How do you cover a greasy patch on a helical protein when it is hemmed in by charges? That was the problem posed by this target, identified only as a cytoplasmic protein, possibly a single domain of one. Its site mixed leucine, isoleucine, valine and alanine with acidic, basic and amide side chains, which are costly to bury without a partner.

Target sequence: MDYNYSDELKTRLRRIEGQVRGVLRLMDEGQSCKDVVSQLSAVRNASDKAIAQIVAENLQRCILEEQEAGGDTDKFVKEAIQLLVKSR

Starting minibinder, 84 residues long: DDDEDEEEEEEDEEEIEEIKEEIEEKAEEIFEVLIRLGPKGNEEEARRIKRIFDEAAEEIEDVDDLDLLLEFAEALAELLEEQQ

Backbone model:
Amino acid sequence: MDYNYSDELKTRLRRIEGQVRGVLRLMDEGQSCKDVVSQLSAVRNASDKAIAQIVAENLQRCILEEQEAGGDTDKFVKEAIQLLVKSR
Amino acid sequence: DDDEDEEEEEEDEEEIEEIKEEIEEKAEEIFEVLIRLGPKGNEEEARRIKRIFDEAAEEIEDVDDLDLLLEFAEALAELLEEQQ
């Protein structure tokens, strides 16, 4: 199965890349541990949002395909939720 | 002889309950979109999907996992609304 990831998702990842560079800059400047951890926590939160988006885009595709074929979509919803919880 | 542990448990339960309510609201939005935009006779499937979200929200105890479930429900609702 060939997965297709949206340009929006890739843009989220590029923003995360910039945020990580920002954390490194704080470290190089000798900023407080509190400031570094706070910024890194923002990176973690942005990553969680990207994970949710990845899974939501995949599930949306599965729902549309299964509606066309007349398949059972609730199993895919359960699997998506399990994937989210296990990724942590 | 310190009772601070009881106060911390009450605060966590309030936060968890708020997130669960938000998940239920998004699951209702997902249900409504599926009914309106899906083929005739899909109401039972849409209802099962909503139930899966509601049951997951009740079963998950970790606040960070609940927040991730909410993020997912929000993203899915937006994607479905954009289709039609």
């Amino acid at each position: 199965m060939d997965y297709n990831y949206s340009d929006e998702l890739k843009t989220r990842l590029r923003r995360i890349e910039g945020q990580v560079r920002g954390v490194l800059r704080l470290m190089d400047e000798g900023q407080s541990c509190k400031d570094v951890v706070s910024q890194l926590s923002a990176v973690r939160n942005a990553s969680d949002k990207a994970i949710a988006q990845i899974v939501a885009e995949n599930l949306q595709r599965c729902i549309l395909e299964e509606q066309e074929a007349g398949g059972d979509t609730d199993k895919f919803v359960k699997e998506a939720i399990q994937l989210l919880v296990k990724s942590r | 002889d310190d009772d601070e542990d009881e106060e911390e448990e009450e605060e966590d339960e309030e936060e968890i309950e708020e997130i669960k309510e938000e998940i239920e609201e998004k699951a209702e939005e997902i249900f409504e979109v599926l009914i309106r935009l899906g083929p005739k006779g899909n109401e039972e499937e849409a209802r099962r999907i909503k139930r899966i979200f509601d049951e997951a929200a009740e079963e998950i105890e970790d606040v960070d996992d609940l927040d991730l479930l909410l993020e997912f429900a929000e993203a899915l609702a937006e994607l479905l609304e954009e289709q039609q």

Binding was never measured; every structure and outcome here is a computed prediction.

The starting binder met the site with its second and third helices. From helix 2, Ile49, Ile52 and Phe53 gathered around the target's Val77. From helix 3, Leu68, Phe72, Leu76 and Leu79 lay along a surface that included the target's Leu84, Leu59 and Ala56. Salt bridges tied the binder to the target's Asp72, Asp74 and Arg88. Each mutant was built on the best design so far, and its substitutions were kept only if it came out ahead.

## Phe53His + Leu68Arg

The Phe53His + Leu68Arg mutant was predicted to bind far more weakly than the starting design. Binder Phe53 had rested on the target's Val77 and Ile81, and Leu68 on its Asp48, Leu84 and Arg88. No reliable bound structure emerged. Both positions became more polar, and an arginine beside target Arg88 may have added repulsion.

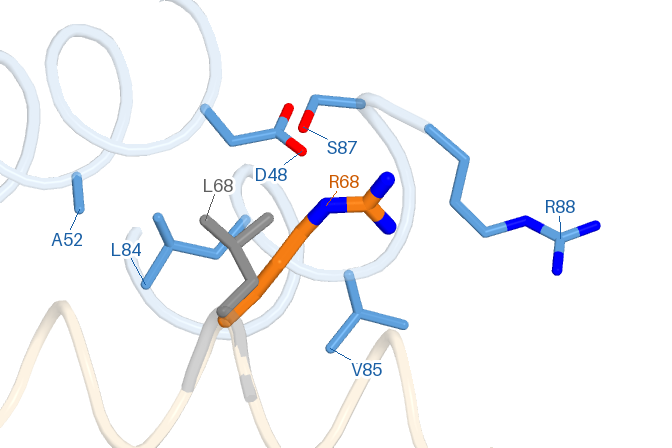
Leu68Arg, with the old side chain in gray, the new one in orange, and target residues including Asp48, Leu84 and Arg88 in blue. These views use one predicted model apiece and draw its polar contacts as dashes; the text counts only contacts that most of the models share.

## Leu76Lys + Leu80Val

Basically, Leu76Lys + Leu80Val pushed predicted binding sharply downward. On binder helix 3, Leu76 had covered the target's Leu59 and Gln60, while Leu80 only grazed that glutamine. The mutant could not be placed with confidence, but burying a charged lysine against a leucine would plausibly be expensive.

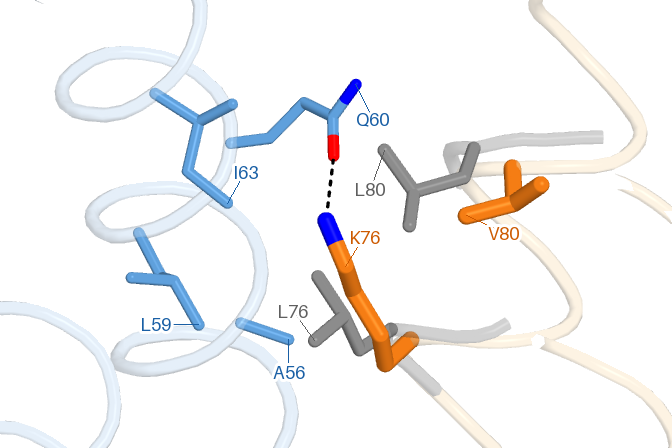
Leu76Lys + Leu80Val near the target's Leu59, Gln60 and Ile63.

## Arg48Tyr + Phe72Gly

The short version for Arg48Tyr + Phe72Gly: likely much worse binding. Binder Arg48 had formed salt bridges with the target's Asp72 and Asp74, and Phe72 had nestled among its Val55, Ala56, Leu59, Ala80, Ile81 and Leu84. Tyrosine lacks the charge, while glycine lacks a side chain and destabilizes helices. Either could explain why no dependable complex appeared.

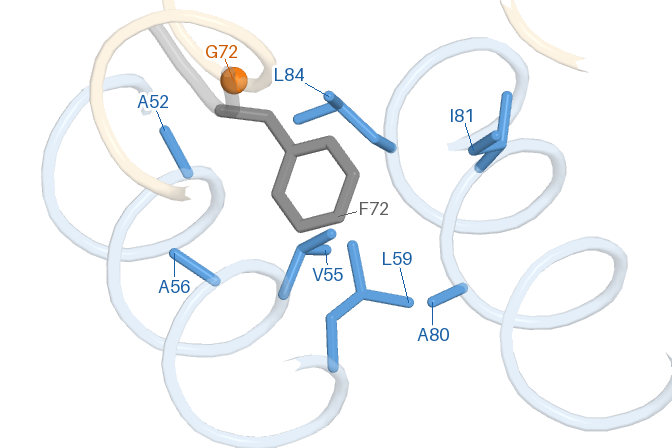
Phe72Gly amid the target's Val55, Leu59, Ile81 and Leu84.

## Leu68Phe + Leu80Gln

The expected effect of Leu68Phe + Leu80Gln on affinity was strongly detrimental. The binding geometry became uncertain even though binder position 68 stayed hydrophobic. A rigid ring may have fitted poorly between the target's Asp48, Leu84 and Arg88. Binder Leu80 had little contact to lose, though it may have supported the binder's own fold.

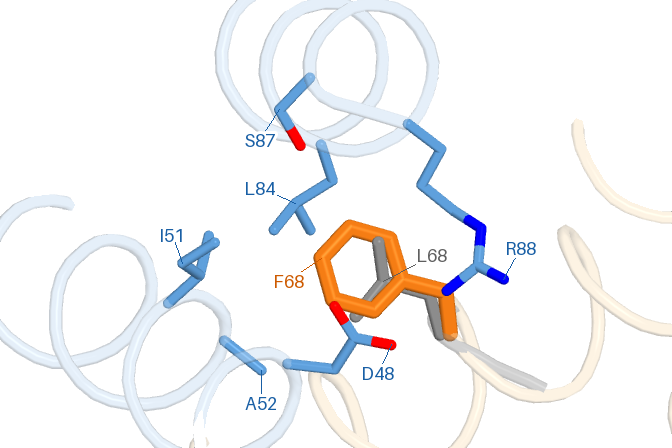
Leu68Phe beside the target's Asp48, Leu84 and Arg88.

## Phe53Trp + Leu68Ile

With Phe53Trp + Leu68Ile, modelled binding was weaker than for the starting design. The tryptophan kept contact with target Ile81 but lost Val77, while the isoleucine reached the same partners as leucine had. Farther along helix 3, binder Leu79 stopped leaning on target Gln60. The new shapes may have shifted how the helices sat.

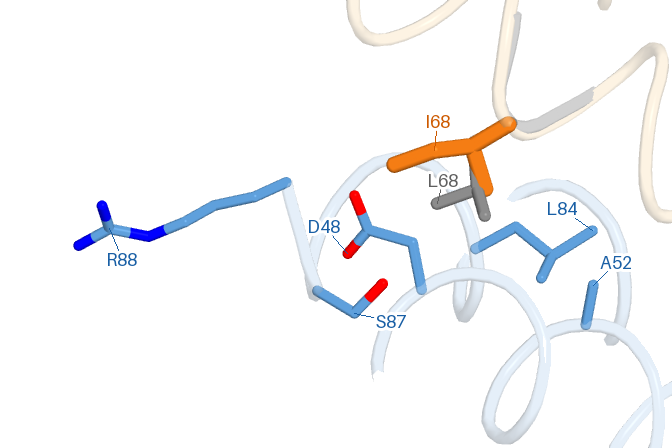
Leu68Ile with the target's Asp48, Leu84 and Arg88.

## Leu34Asp + Ile52Lys

Leu34Asp + Ile52Lys moved predicted binding downward. On binder helix 1, Asp34 turned a faint contact with target Gln67 into a hydrogen bond. On helix 2, Lys52 still met the target's Asp74 and Val77 but no longer its Lys78, perhaps because like charges repel. Binder Glu45 also lost its hydrogen bond to the backbone of target Thr73.

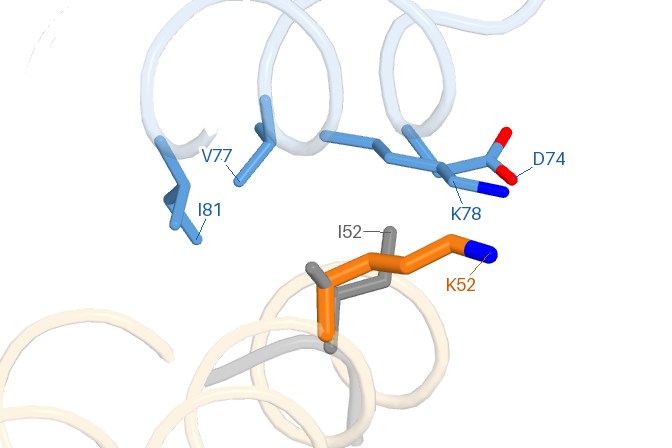
Ile52Lys next to the target's Asp74, Val77 and Lys78.

## Glu45Tyr + Phe72Trp

In short, Glu45Tyr + Phe72Trp likely meant worse binding. On binder helix 2, Tyr45 lay against the target's Ile63 and Thr73 but gave up glutamate's hydrogen bonds to that threonine. Binder Trp72 reached the target's Ile51 and Ala52 while leaving Ala56 and Leu59. The new packing apparently did not repay the losses.

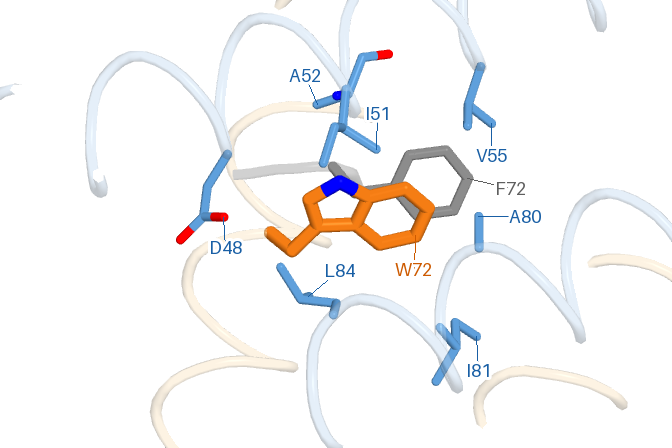
Phe72Trp among the target's Ile51, Ala52, Val55 and Leu84.

## Asp65Trp + Leu79Asn

The computed effect of Asp65Trp + Leu79Asn on affinity was severely detrimental. Toward opposite ends of binder helix 3, Asp65 had paired with the target's Arg88, and Leu79 had covered its Ala56, Glu57 and Gln60. No trustworthy structure resulted. Removing a charge at one end and a hydrophobic side chain at the other may have loosened the whole helix.

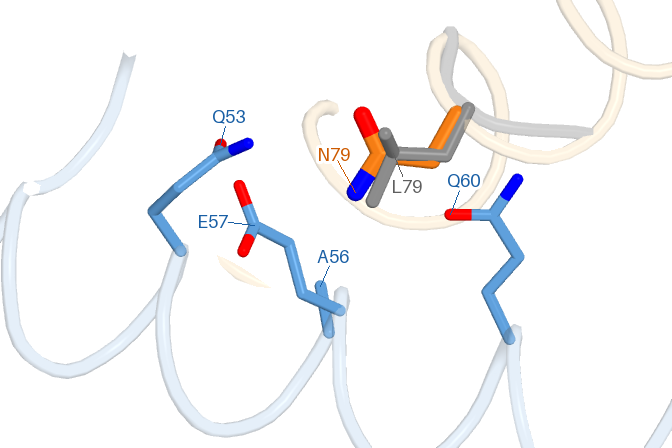
Leu79Asn near the target's Ala56, Glu57 and Gln60.

## Phe72Val + Leu80Thr

The Phe72Val + Leu80Thr mutant was expected to bind more weakly than the starting design. Binder Val72 reached only the target's Ala52 and Val55, suggesting it was too small for the hollow that phenylalanine had filled. Binder Thr80, like leucine, just brushed target Gln60. Over on helix 2, Glu45 lost its hydrogen bonds to target Thr73.

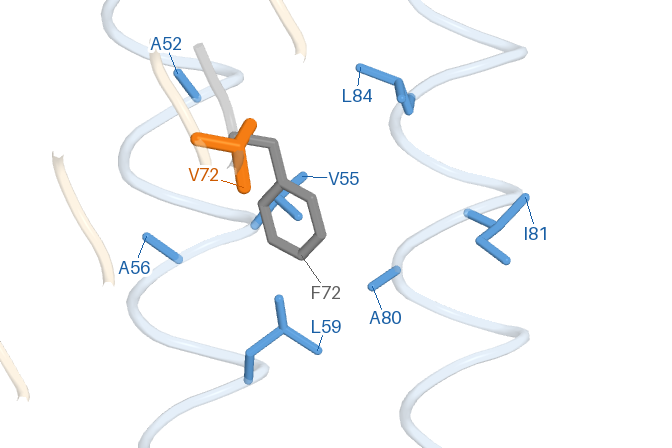
Phe72Val with the target's Ala52, Val55, Leu59 and Leu84.

## Asp65Tyr + Leu68Tyr

Basically, Asp65Tyr + Leu68Tyr pushed modelled binding downward. Both tyrosines hydrogen-bonded to target Arg88, Tyr65 by way of the arginine's backbone, and Tyr65 also touched target Val85. However, position 65 lost its salt bridge, and position 68 its contact with target Leu84. Hydrogen bonds that compete with water may have been poor compensation.

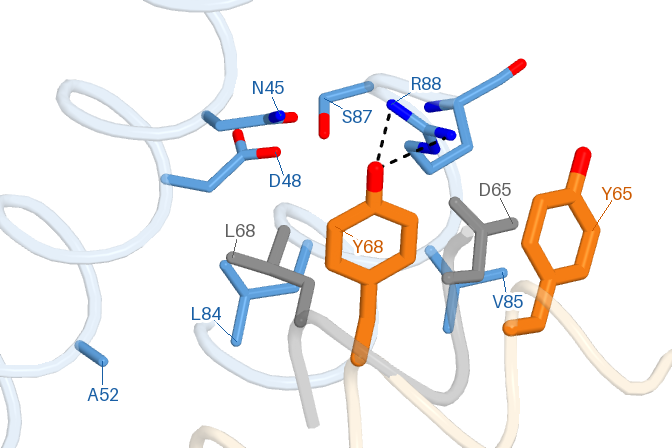
Asp65Tyr + Leu68Tyr around the target's Asp48, Leu84, Val85 and Arg88.

## Phe53Pro + Leu79Val

The short version for Phe53Pro + Leu79Val: likely far worse binding. The prediction settled on no convincing complex. Proline removed the ring that had met the target's Val77 and Ile81, and probably distorted binder helix 2, since it cannot donate a backbone hydrogen bond. Valine may also have fallen short of the target's Ala56 and Gln60.

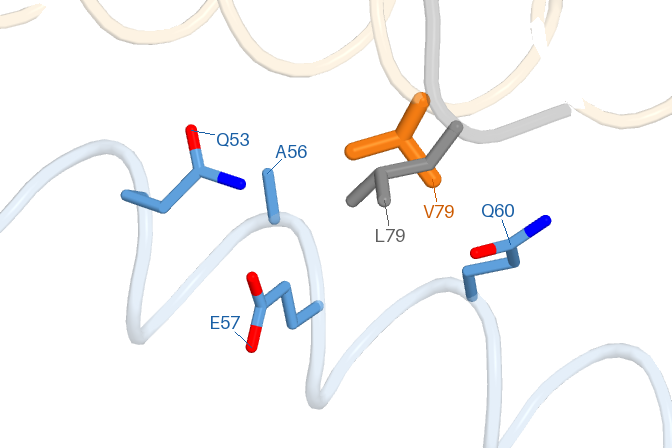
Leu79Val beside the target's Ala56, Glu57 and Gln60.

## Asp64Gln + Phe72Tyr

For predicted affinity, Asp64Gln + Phe72Tyr was detrimental. Early in binder helix 3, Gln64 lost the salt bridge to target Arg88 and found no lasting replacement. Binder Tyr72 retained most of phenylalanine's neighbors, but not target Leu59. Its hydroxyl may have suited the nonpolar hollow poorly, though the missing charge could equally have been responsible.

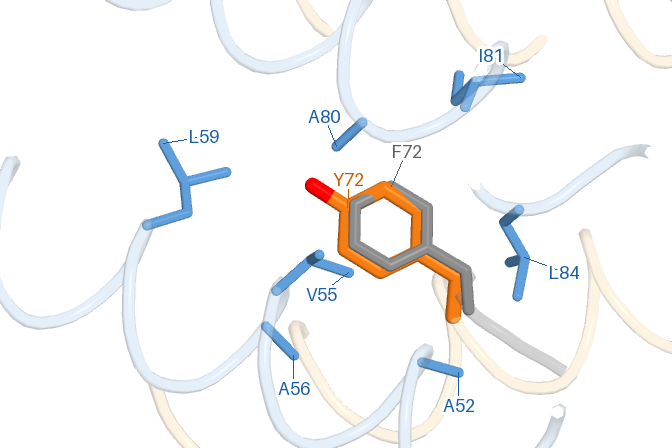
Phe72Tyr amid the target's Val55, Leu59, Ala80 and Leu84.

## Ile52Val + Leu80Ala

With Ile52Val + Leu80Ala, the binder was predicted to hold on more weakly than the starting design, still the best design so far. The shorter Val52 kept the target's Val77 and Lys78 but lost Asp74. Binder Ala80 stayed at the fringe of target Gln60, from which binder Gln83 slipped away. Trimming both side chains may have left a looser fit.

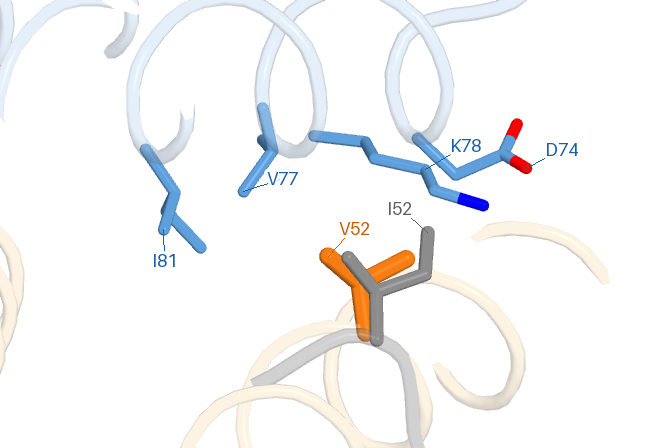
Ile52Val near the target's Asp74, Val77 and Lys78.

## Gln83Lys + Gln84Leu

Gln83Lys + Gln84Leu moved predicted binding upward, making this the best design so far. At the end of binder helix 3, Lys83 kept glutamine's contact with target Leu64 and dropped the one with Gln60. The binder's terminal residue 84 had no stable target partner before or after. The contacts did not explain the gain, but both substitutions were carried forward.

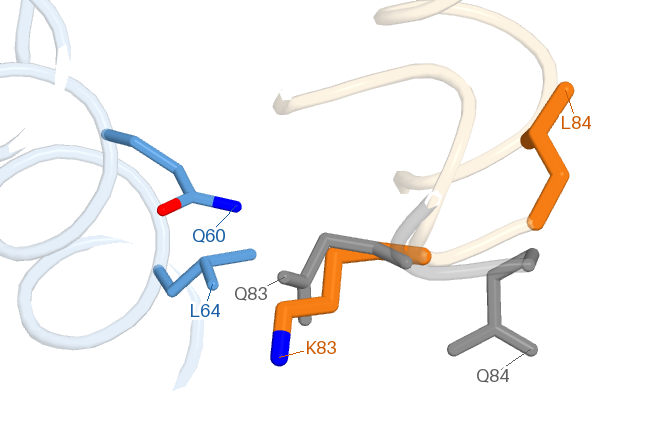
Gln83Lys + Gln84Leu with the target's Gln60 and Leu64.

## Gly38Trp + Ile60Met

In short, Gly38Trp + Ile60Met likely meant better binding, and both joined Lys83 and Leu84 in the best design so far. The substitutions sat in binder loops. Where Gly38 had hardly reached target Gln67, tryptophan lay against both it and target Ile63. Binder Met60 skimmed the target's Ile81 as well as the Val85 that isoleucine had grazed.

Target Arg88 also traded its salt bridge with binder Asp64 for one with binder Asp62. Covering the target's hydrophobic Ile63 was a plausible source of the gain, though neither substitution was tested alone.

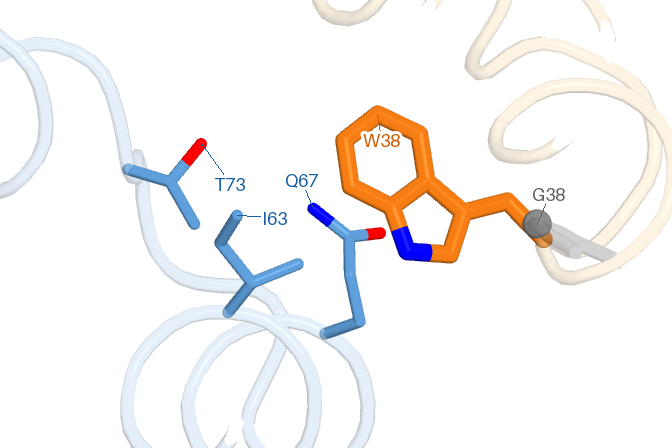
Gly38Trp beside the target's Ile63, Gln67 and Thr73.

## Asp64Trp + Leu68Ile

The expected effect of Asp64Trp + Leu68Ile on affinity was detrimental relative to the updated design. Binder Trp64 rested on target Arg88, which the aspartate had by now only brushed. Binder Ile68 held the target's Leu84 but let go of Asp48 and Arg88. Isoleucine had kept those contacts in the earlier mutant, so the nearby tryptophan may have contributed to their loss.

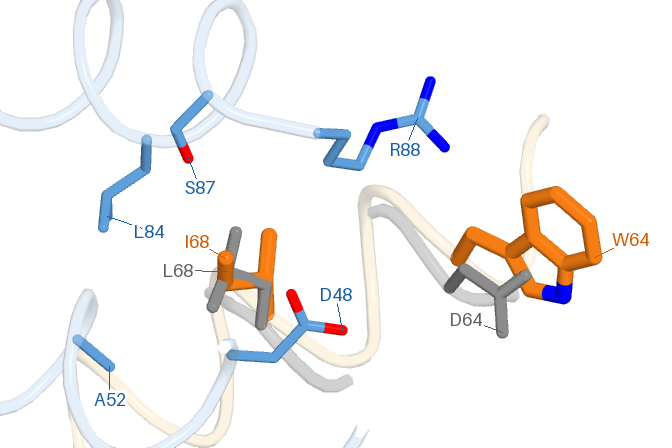
Asp64Trp + Leu68Ile near the target's Asp48, Leu84 and Arg88.

## Leu76Met + Leu79Ile

The Leu76Met + Leu79Ile mutant was predicted to bind far more weakly than the best design so far. Binder Met76 kept target Leu59 but exchanged Gln60 for Ala56. Binder Ile79 retained leucine's neighbors but lost the backbone hydrogen bond to target Gln60. Farther away, binder Trp38 left target Gln67, and binder Glu45 lost its bond to the backbone of target Thr73. Modest changes in shape may thus have shifted the whole binder.

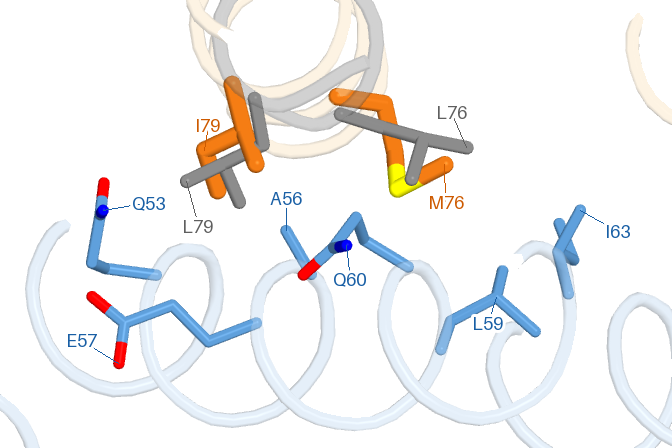
Leu76Met + Leu79Ile along the target's Ala56, Glu57, Leu59 and Gln60.

## Asp62Glu + Glu71Asp

Basically, Asp62Glu + Glu71Asp pushed computed binding downward. In the binder's loop, Glu62 lost the salt bridge to target Arg88, which paired with binder Asp64 again and no longer packed against binder Asp65. On helix 3, Asp71 replaced packing against target Lys49 with a salt bridge. Neither substitution altered charge, suggesting that side-chain length mattered.

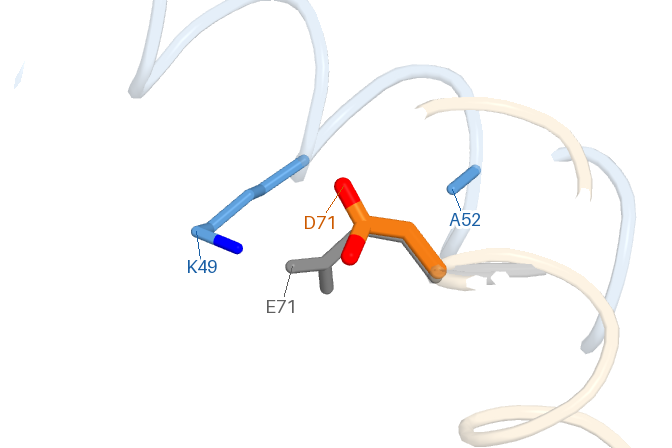
Glu71Asp next to the target's Lys49 and Ala52.

## What this target wants

The overall best design carried Gly38Trp + Ile60Met + Gln83Lys + Gln84Leu, and was predicted to bind far better than the start.

Final sequence: DDDEDEEEEEEDEEEIEEIKEEIEEKAEEIFEVLIRLWPKGNEEEARRIKRIFDEAAEEMEDVDDLDLLLEFAEALAELLEEKL

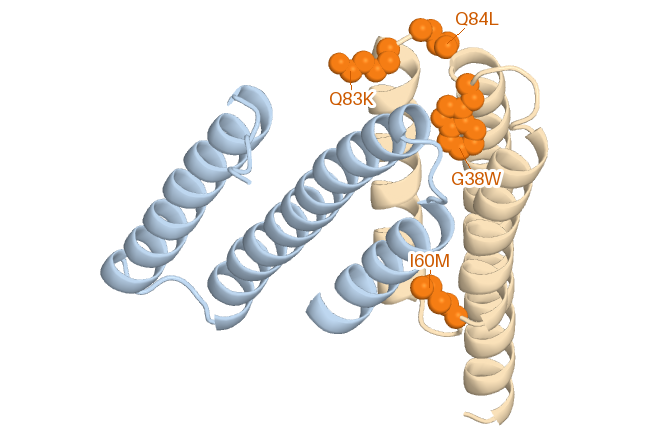
The whole final complex, with the target pale blue, the binder pale orange, and the side chains from Gly38Trp + Ile60Met + Gln83Lys + Gln84Leu as orange spheres.

Because substitutions always came in pairs, the preference at any one position is an inference. The predictions favored keeping the hydrophobic face of binder helix 3: Phe72 in the hollow lined by the target's Val55, Leu59, Ala80 and Leu84, flanked by leucines at 68, 76 and 79. On helix 2, they favored the hydrophobic Ile52 and Phe53 over target Val77. Every mutant that altered one of these positions fared worse, even when the replacement was a close chemical relative.

Around that core, the predictions favored matched polar partners: binder Glu45 hydrogen-bonding to target Thr73, binder Arg48 facing the target's Asp72 and Asp74, and binder aspartates at 62 and 65 meeting target Arg88. The gains came from the binder's margins, with a large aromatic at 38 over the target's Ile63 and Gln67, alongside Met60, Lys83 and Leu84, whose roles were less clear.

The predictions argued against placing charged or polar groups on the hydrophobic face, resizing or reshaping its side chains, putting glycine or proline into the contact helices, and trading salt bridges for bulk. They favored leaving the fitted core intact and extending the interface from positions that had made little contact.